Student: The target is the YbhB/YbcL family Raf kinase inhibitor-like protein from Candidatus Aquicultor secundus.

Target sequence: MKLTSSAFHNNSAIPVKYANTGVPGGQNISIPLGWQDAPAGTKSFAISIIDTSANNWVHWMVINIPAATTSLPEGASGKKMPAGSKELTNTFGTPGYGGPQPPPGSGPHNYVTTIYALNVDTASMSEQPAADRFEQALDGKVLAKTSLTGMFSQ

Starting binder: MNLSRRERRRIIRIAEIIMKILEYLIAKLNRIGSKEAKKQADIYLDMVYYLDDLVQELEEEDK

Backbone model:
């Protein structure tokens, strides 16, 4: 299974437009994502974006993405998510995508996007899980997972 | 820093409690959503990052 973004390459910089509004030039626009080669038997997808450089701060969590879905367009969060999908509450306390906002001068932070191909059509979990609880709720349901790392600094 | 293992673990535990409180306050302020609330939430976010760096440094010293 392969995960890509049309906005950046793995281990490369995330463009500033996708950063949070507290960052100069940040517009809090969710990143575009594309994936392919999901295993046979995939019934849904889940996605997370986590700042692994900062206490696993949750930037995005999505569940119940239909199995026929292969991409999310730029700015989909809160607007054009696939029917049946559910955006959970991020660590900023808002539903959906919250963009990068690392401290100025702290060096680049790693924002790890992970996609999970699931053997169930509906996952059940709390509305605002911590990163470890999100993974724990998917235990036993994951057919495959893969990640895409973007970097951002201000 | 010349701290015992017990002292480092105590500081880590306290910092983690403070980070949880700050996360709660950030969420409340962002749900208010005013320009002033957002600015205050950003200040608390910087504090979370500072405490997280401290925790990482102290955990590294335990190795």
């Amino acid at each position: 299974m392969k995960l890509t973004s049309s906005a950046f390459h793995n281990n490369s910089a995330i463009p500033v437009k996708y950063a949070n509004t507290g960052v100069p030039g940040g517009q809090n626009i969710s990143i575009p994502l594309g994936w392919q080669d999901a295993p046979a038997g995939t019934k849904s997808f889940a996605i997370s974006i986590i700042d692994t450089s900062a206490n696993n701060w949750v930037h995005w969590m999505v569940i119940n993405i239909p199995a026929a879905t292969t991409s999310l367009p730029e700015g989909a969060s809160g607007k054009k998510m696939p029917a049946g999908s559910k955006e959970l509450t991020n660590t900023f306390g808002t539903p959906g995508y919250g963009g990068p906002q690392p401290p100025p001068g702290s060096g680049p932070h790693n924002y790890v996007t992970t996609i999970y191909a699931l053997n169930v059509d509906t996952a059940s979990m709390s509305e605002q899980p911590a990163a470890d609880r999100f993974e724990q709720a998917l235990d036993g349901k994951v057919l495959a997972k893969t990640s895409l790392t973007g970097m951002f600094s201000q | 820093m010349n701290l015992s293992r017990r002292e480092r673990r105590r500081i880590i535990r306290i910092a983690e409690i403070i980070m949880k409180i700050l996360e709660y306050l950030i969420a409340k302020l962002n749900r208010i959503g005013s320009k002033e609330a957002k600015k205050q939430a950003d200040i608390y976010l910087d504090m979370v990052y500072y405490l997280d760096d401290l925790v990482q440094e102290l955990e590294e010293e335990d190795k």

Tutor: All structures and binding outcomes here are computer predictions, not measurements.

Student: One variant changes E to D at position 23 and I to L at position 26, in the binder's first helix. E23 rests against target W57 and T91, while I26 grazes W57 and F92. Can I order it without worrying about losing binding?

Tutor: No, binding likely drops, and the variant has no reliable placement on the target. The shorter aspartate may lose reach, but either replacement could be responsible. The starting design remains the incumbent.

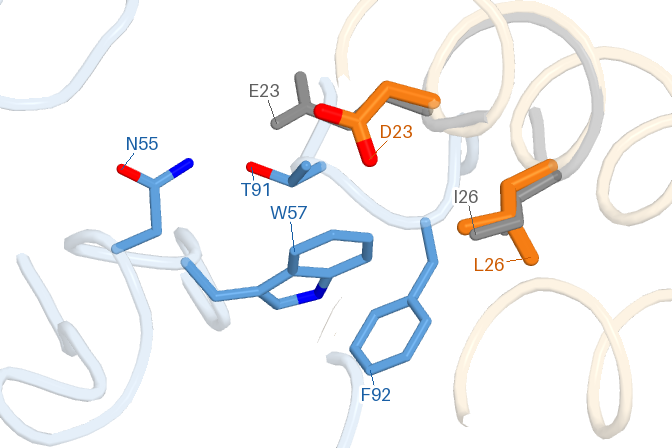
E to D at 23 and I to L at 26, overlaid on the incumbent's pose near N55, W57, T91 and F92, with old side chains gray, new ones orange and target residues blue. The close-ups each come from a single predicted structure, whose polar contacts are dashed; only those that persist from model to model count as bonds in the text.

Student: In the second helix, L45 lies against target W57 and Q101. How do you rate L to S at position 45?

Tutor: Harmful, most likely, with no dependable pose. Serine is probably too short to cover the tryptophan ring.

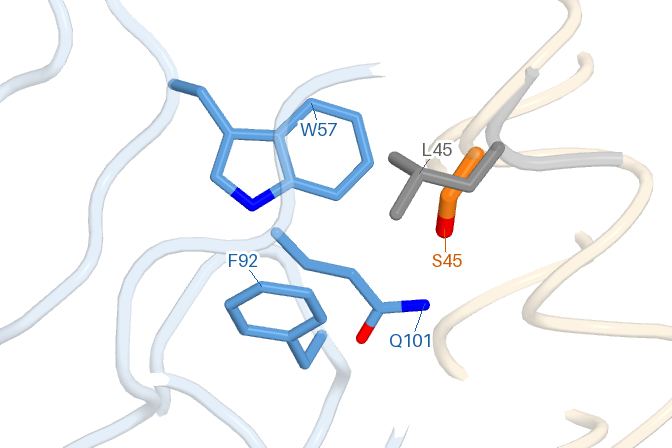
L to S at position 45, beside target W57, F92 and Q101.

Student: Does E to K at position 23, where the glutamate meets target W57 and T91, damage binding?

Tutor: It doesn't; predicted binding improves, and this becomes the incumbent. K23 keeps the same partners. Binder L45 gains contact with target F92, while R31 stops leaning on target G93 and Y49 loses its hydrogen bond to the target's Q101 backbone. A positive charge may suit the aromatic ring better, though the contacts don't settle it.

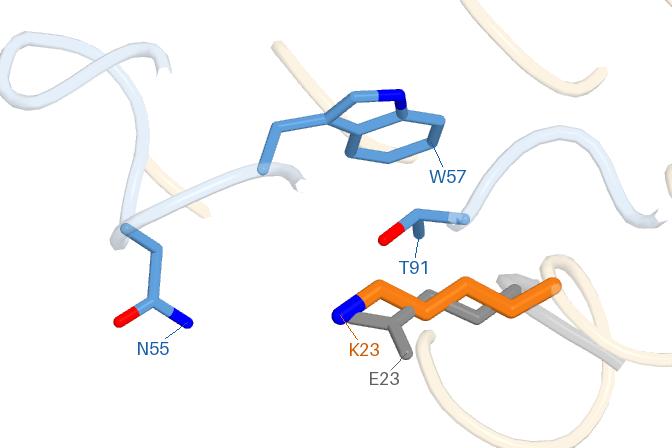
E to K at position 23, beside target N55, W57 and T91.

Student: Binder D42 hydrogen-bonds to target Q101. Can I safely order D to Q at position 42?

Tutor: No, binding likely falls sharply, and no convincing complex emerges. Glutamine can hydrogen-bond too, but this spot may need aspartate's shorter reach or its charge.

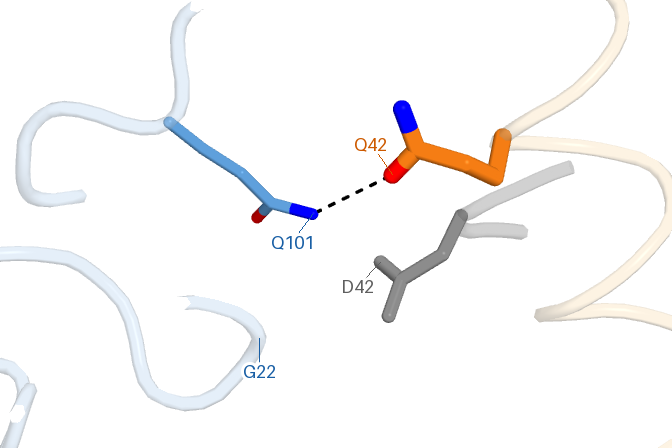
D to Q at position 42, beside target G22 and Q101.

Student: Rate D to S at position 42 together with D to V at position 52. The former aspartate bonds to target Q101, and the latter sits against N55.

Tutor: Probably harmful, and the pose is uncertain. Serine may fall short of Q101, and valine offers N55 no polar group, but their effects can't be separated.

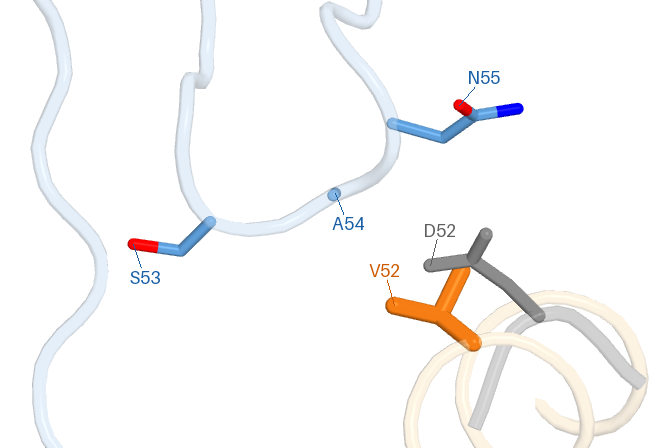
D to V at position 52, beside target S53, A54 and N55.

Student: Binder N30 hydrogen-bonds to the backbone of target F92. Assess whether N to E at position 30 damages binding.

Tutor: It does; predicted binding suffers badly, with no trustworthy pose. Asparagine's amide can donate a hydrogen bond to a backbone carbonyl and glutamate normally cannot, which may be the reason.

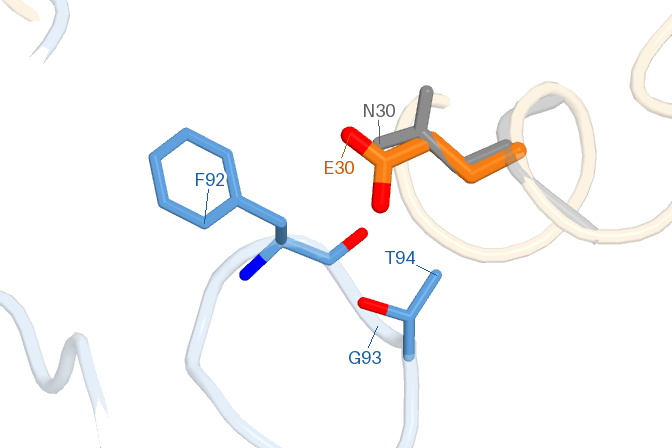
N to E at position 30, overlaid on the incumbent's pose near target F92, G93 and T94.

Student: Binder M19 has no lasting target contact, and I26 only brushes target W57 and F92. Can I order M to I at position 19 with I to V at position 26 and keep binding?

Tutor: Yes, binding should improve, and both replacements enter the incumbent. I19 meets target N55, and V26 settles against W57. Binder K23 now lies along N55, hydrogen-bonding to its side chain and backbone, although L45 loses touch with target Q101. The helix may seat more snugly, but neither replacement can take the credit alone.

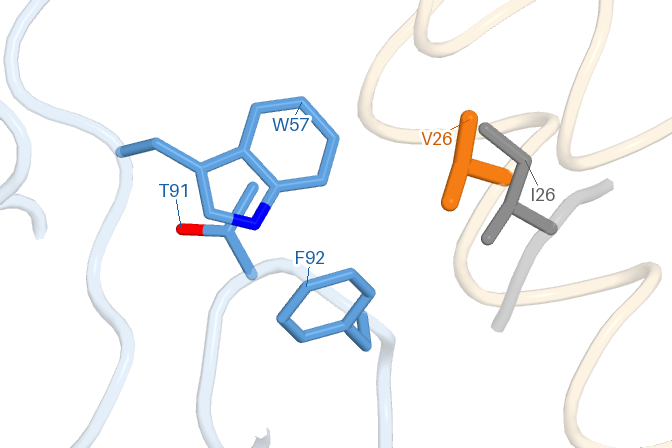
I to V at position 26, beside target W57, T91 and F92.

Student: Binder V48 presses on target W57. Rate V to L at position 48.

Tutor: Very harmful, most likely; the binder finds no clear placement. Both residues are hydrophobic, so I suspect the larger leucine crowds the ring.

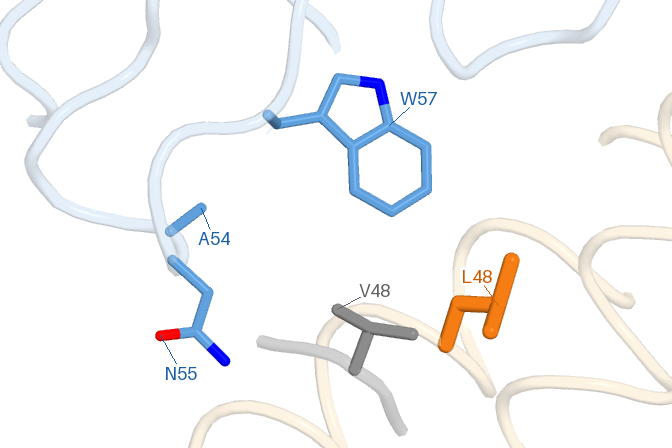
V to L at position 48, beside target A54, N55 and W57.

Student: In the incumbent, E16 hydrogen-bonds to target N55. Does E to N at position 16 hurt binding?

Tutor: It doesn't; predicted binding is about the same, and the incumbent stays. N16 only skims N55, suggesting that this hydrogen bond contributes little.

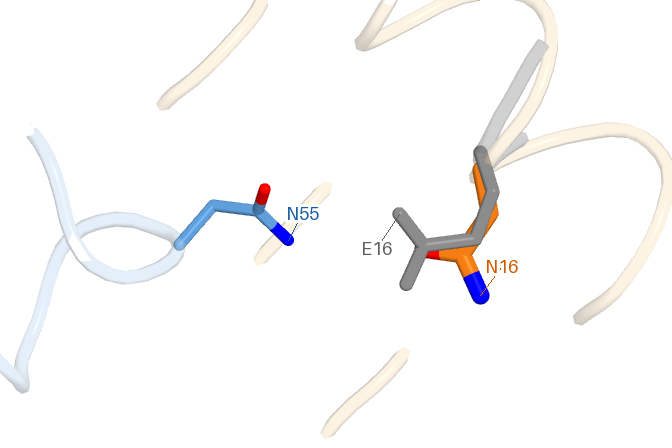
E to N at position 16, beside target N55.

Student: Can I order N to V at position 30, where the asparagine bonds to the target's F92 backbone, without losing binding?

Tutor: No, expect a steep drop and no reliable pose. Valine's side chain cannot hydrogen-bond. Taken with the glutamate variant, this points to a need for the amide.

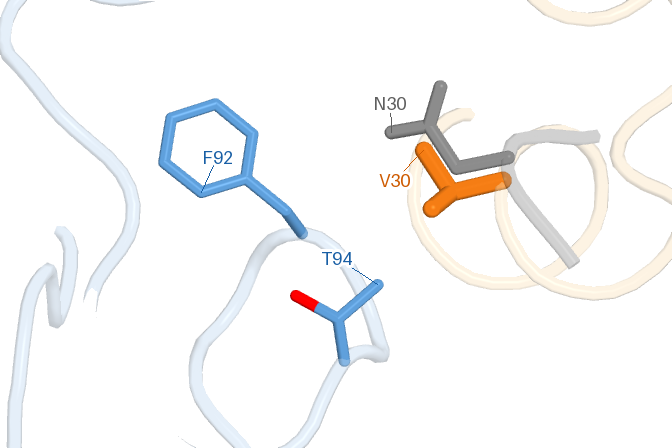
N to V at position 30, beside target F92 and T94.

Student: Rate K to E at position 23 plus E to K at position 57. K23 bonds to target N55 and touches W57 and T91; the binder's own E57 has no consistent target contact.

Tutor: Severely harmful, most likely, with the docking left in doubt. Losing lysine's bonds to N55 is a plausible cause, but the replacement at 57 may contribute too.

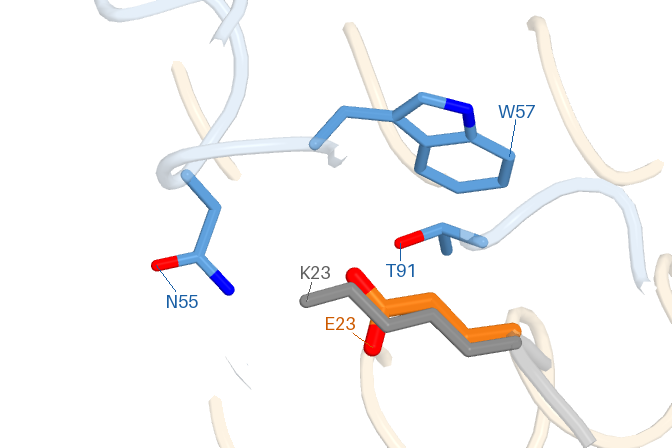
K to E at position 23, beside target N55, W57 and T91.

Student: Binder A27 lightly touches target T91, F92 and G93. Assess whether A to R at position 27 damages binding.

Tutor: It does; predicted binding suffers greatly, and no credible complex forms. The helix probably passes too close to this loop to fit arginine. A light contact need not mean spare room.

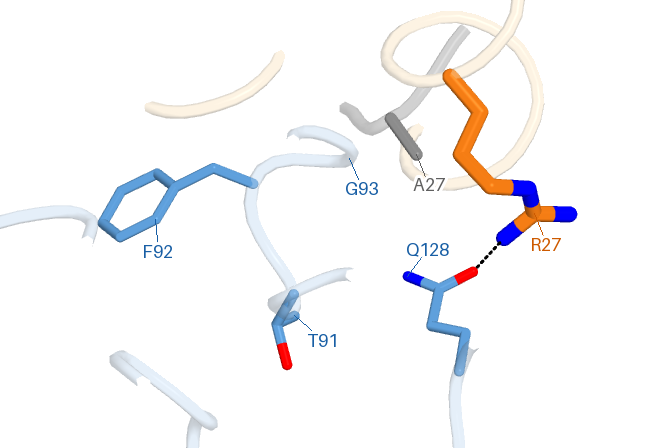
A to R at position 27, beside target T91, F92, G93 and Q128.

Student: Can I safely order K to G at position 23 with D to G at position 42? K23 engages target N55, W57 and T91, and D42 bonds to Q101.

Tutor: No, binding likely plunges, with no settled pose. Glycine removes both interacting side chains and may loosen the helices, though I can't apportion the loss.

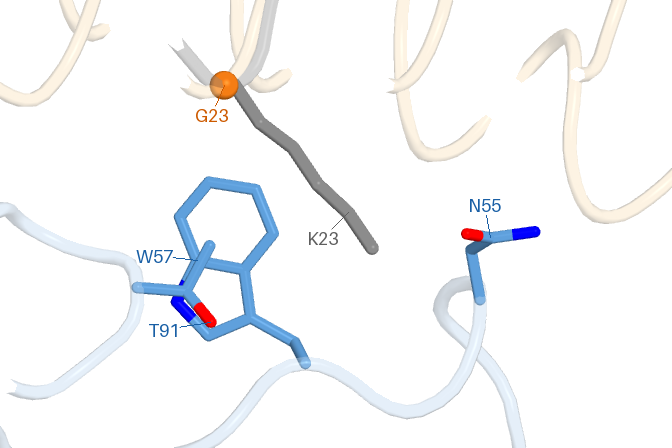
K to G at position 23, overlaid on the incumbent's pose near target N55, W57 and T91.

Student: Binder R31 hydrogen-bonds to the backbone of target G93. Rate R to D at position 31.

Tutor: Most likely very harmful, and the placement is unreliable. Aspartate presumably lacks both the reach and the donor groups to bond as arginine does.

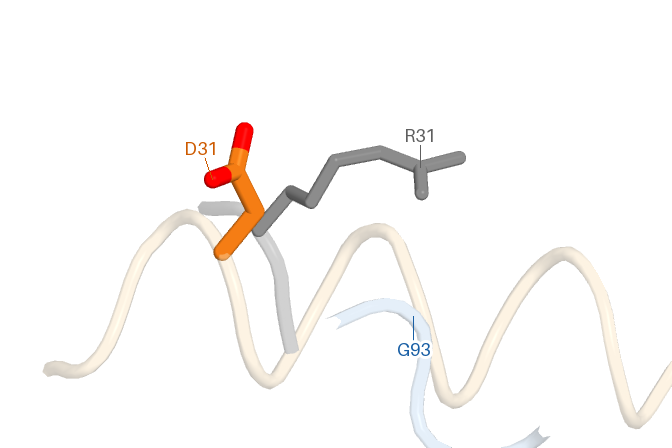
R to D at position 31, beside target G93.

Student: Does E to P at position 16 with Y to L at position 49 damage binding? E16 bonds to target N55, and Y49 nestles among A54, Q101, P102, P103 and H109.

Tutor: It does; predicted binding falls heavily, leaving no firm pose. Proline may disrupt the first helix, and leucine lacks the flat ring that suits the target's prolines. Either could explain it.

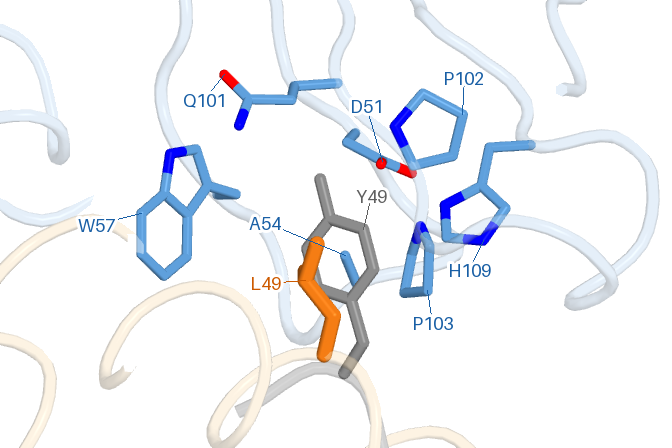
Y to L at position 49, near target A54, Q101, P102, P103 and H109.

Student: Binder L45 now touches target W57 and F92. Can I order L to K at position 45 without worrying about binding?

Tutor: Yes, binding should improve greatly, making this the incumbent. K45 keeps both aromatic contacts, adds target Q101 and hydrogen-bonds to its backbone. Binder Y49 trades target A54 and P102 for S106, bonding to that backbone. Lysine's carbon chain probably covers the rings as leucine does, while its amine reaches a polar partner. Serine is too short for that combination.

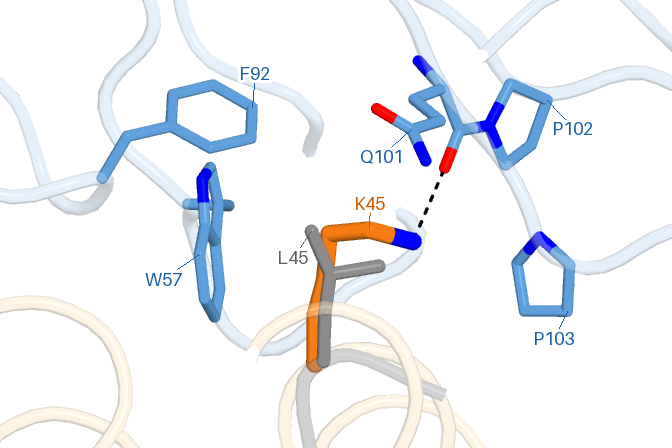
L to K at position 45, beside target W57, F92, Q101, P102 and P103.

Student: Rate K to E at position 23 alone, in this incumbent. K23 still bonds to target N55 through both backbone and side chain, and rests on N55, W57 and T91.

Tutor: Harmful, most likely. E23 retains W57, T91 and a hydrogen bond to N55, but loses the backbone bond and the snug fit against N55. Binder K45 also loses its packing against target Q101, and D52 loses a hydrogen bond to N55. Lysine's length and donor group seem better suited here.

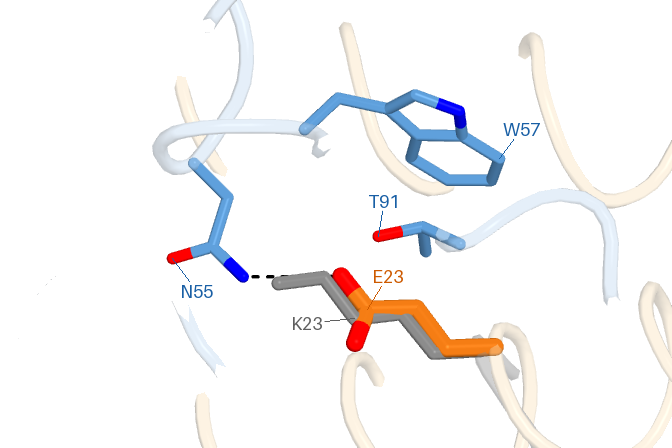
K to E at position 23, beside target N55, W57 and T91.

Student: Binder I19 lies against target N55. Assess whether I to H at position 19 damages binding.

Tutor: It does; predicted binding suffers severely. H19 scarcely meets N55, and binder K23 loses its bonds and packing there. Isoleucine may help hold N55 where the lysine can engage it.

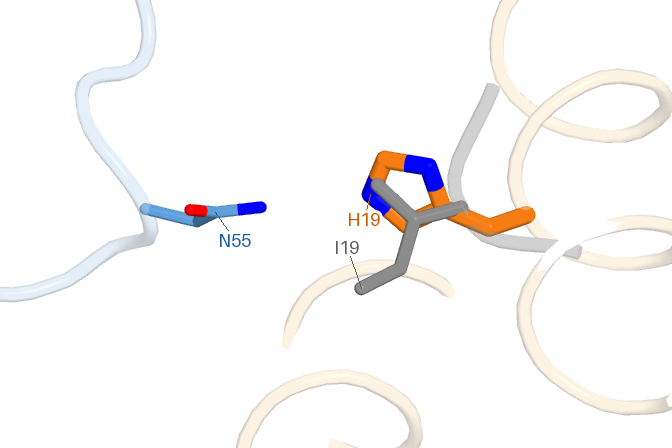
I to H at position 19, beside target N55.

Student: Binder V26 sits against target W57 and F92. Can I order V to H at position 26 without losing binding?

Tutor: No, binding likely drops a long way. H26 touches the same rings, and binder E16 gains a hydrogen bond to target N55, while K45 loses its packing against Q101. The contacts hardly explain so large a loss; a bulkier, more polar ring may fit poorly.

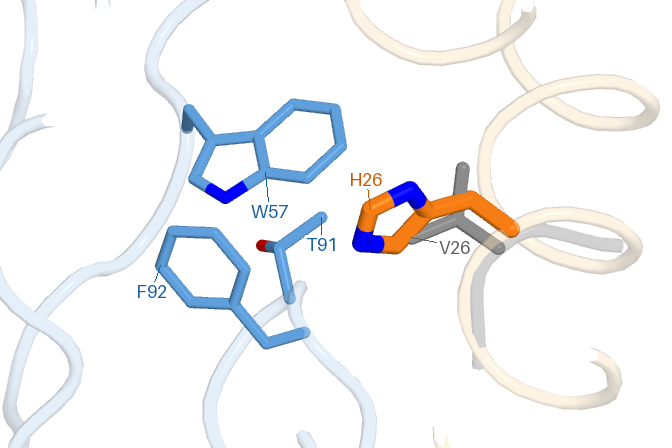
V to H at position 26, beside target W57, T91 and F92.

Student: Which design is best overall?

Tutor: The incumbent, which carries M to I at position 19, E to K at 23, I to V at 26 and L to K at 45. Its modelled interface is confident, and its predicted binding is far better than the starting design's.

Final binder: MNLSRRERRRIIRIAEIIIKILKYLVAKLNRIGSKEAKKQADIYKDMVYYLDDLVQELEEEDK

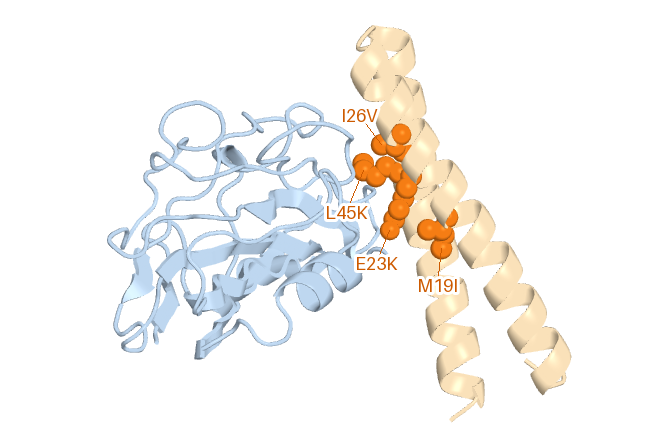
The final complex, with the target pale blue, the binder pale orange and side chains that differ from the start as orange spheres.

Student: What does this target want from a binder?

Tutor: The predictions favor compact hydrophobic residues, V26 and V48, against target W57, with a small residue at 27 beside the neighboring loop. They favor lysines at 23 and 45, whose chains lie against W57 while their tips bond to target N55 and Q101 respectively, with I19 also supporting N55.

Around that core, they favor keeping binder N30 and R31 for the target's F92 and G93 backbone, and D42 for Q101. Binder Y49 against target P103, S106 and H109, and D52 against A54 and N55, also look worth keeping, though neither is tested alone. Position 16 tolerates asparagine.

They argue against extra bulk at 27 or 48, histidine at 19 or 26, acids at 23, 30 or 31, valine at 30 and serine at 45. Even a modest replacement, such as D to Q at position 42, carries a large predicted cost.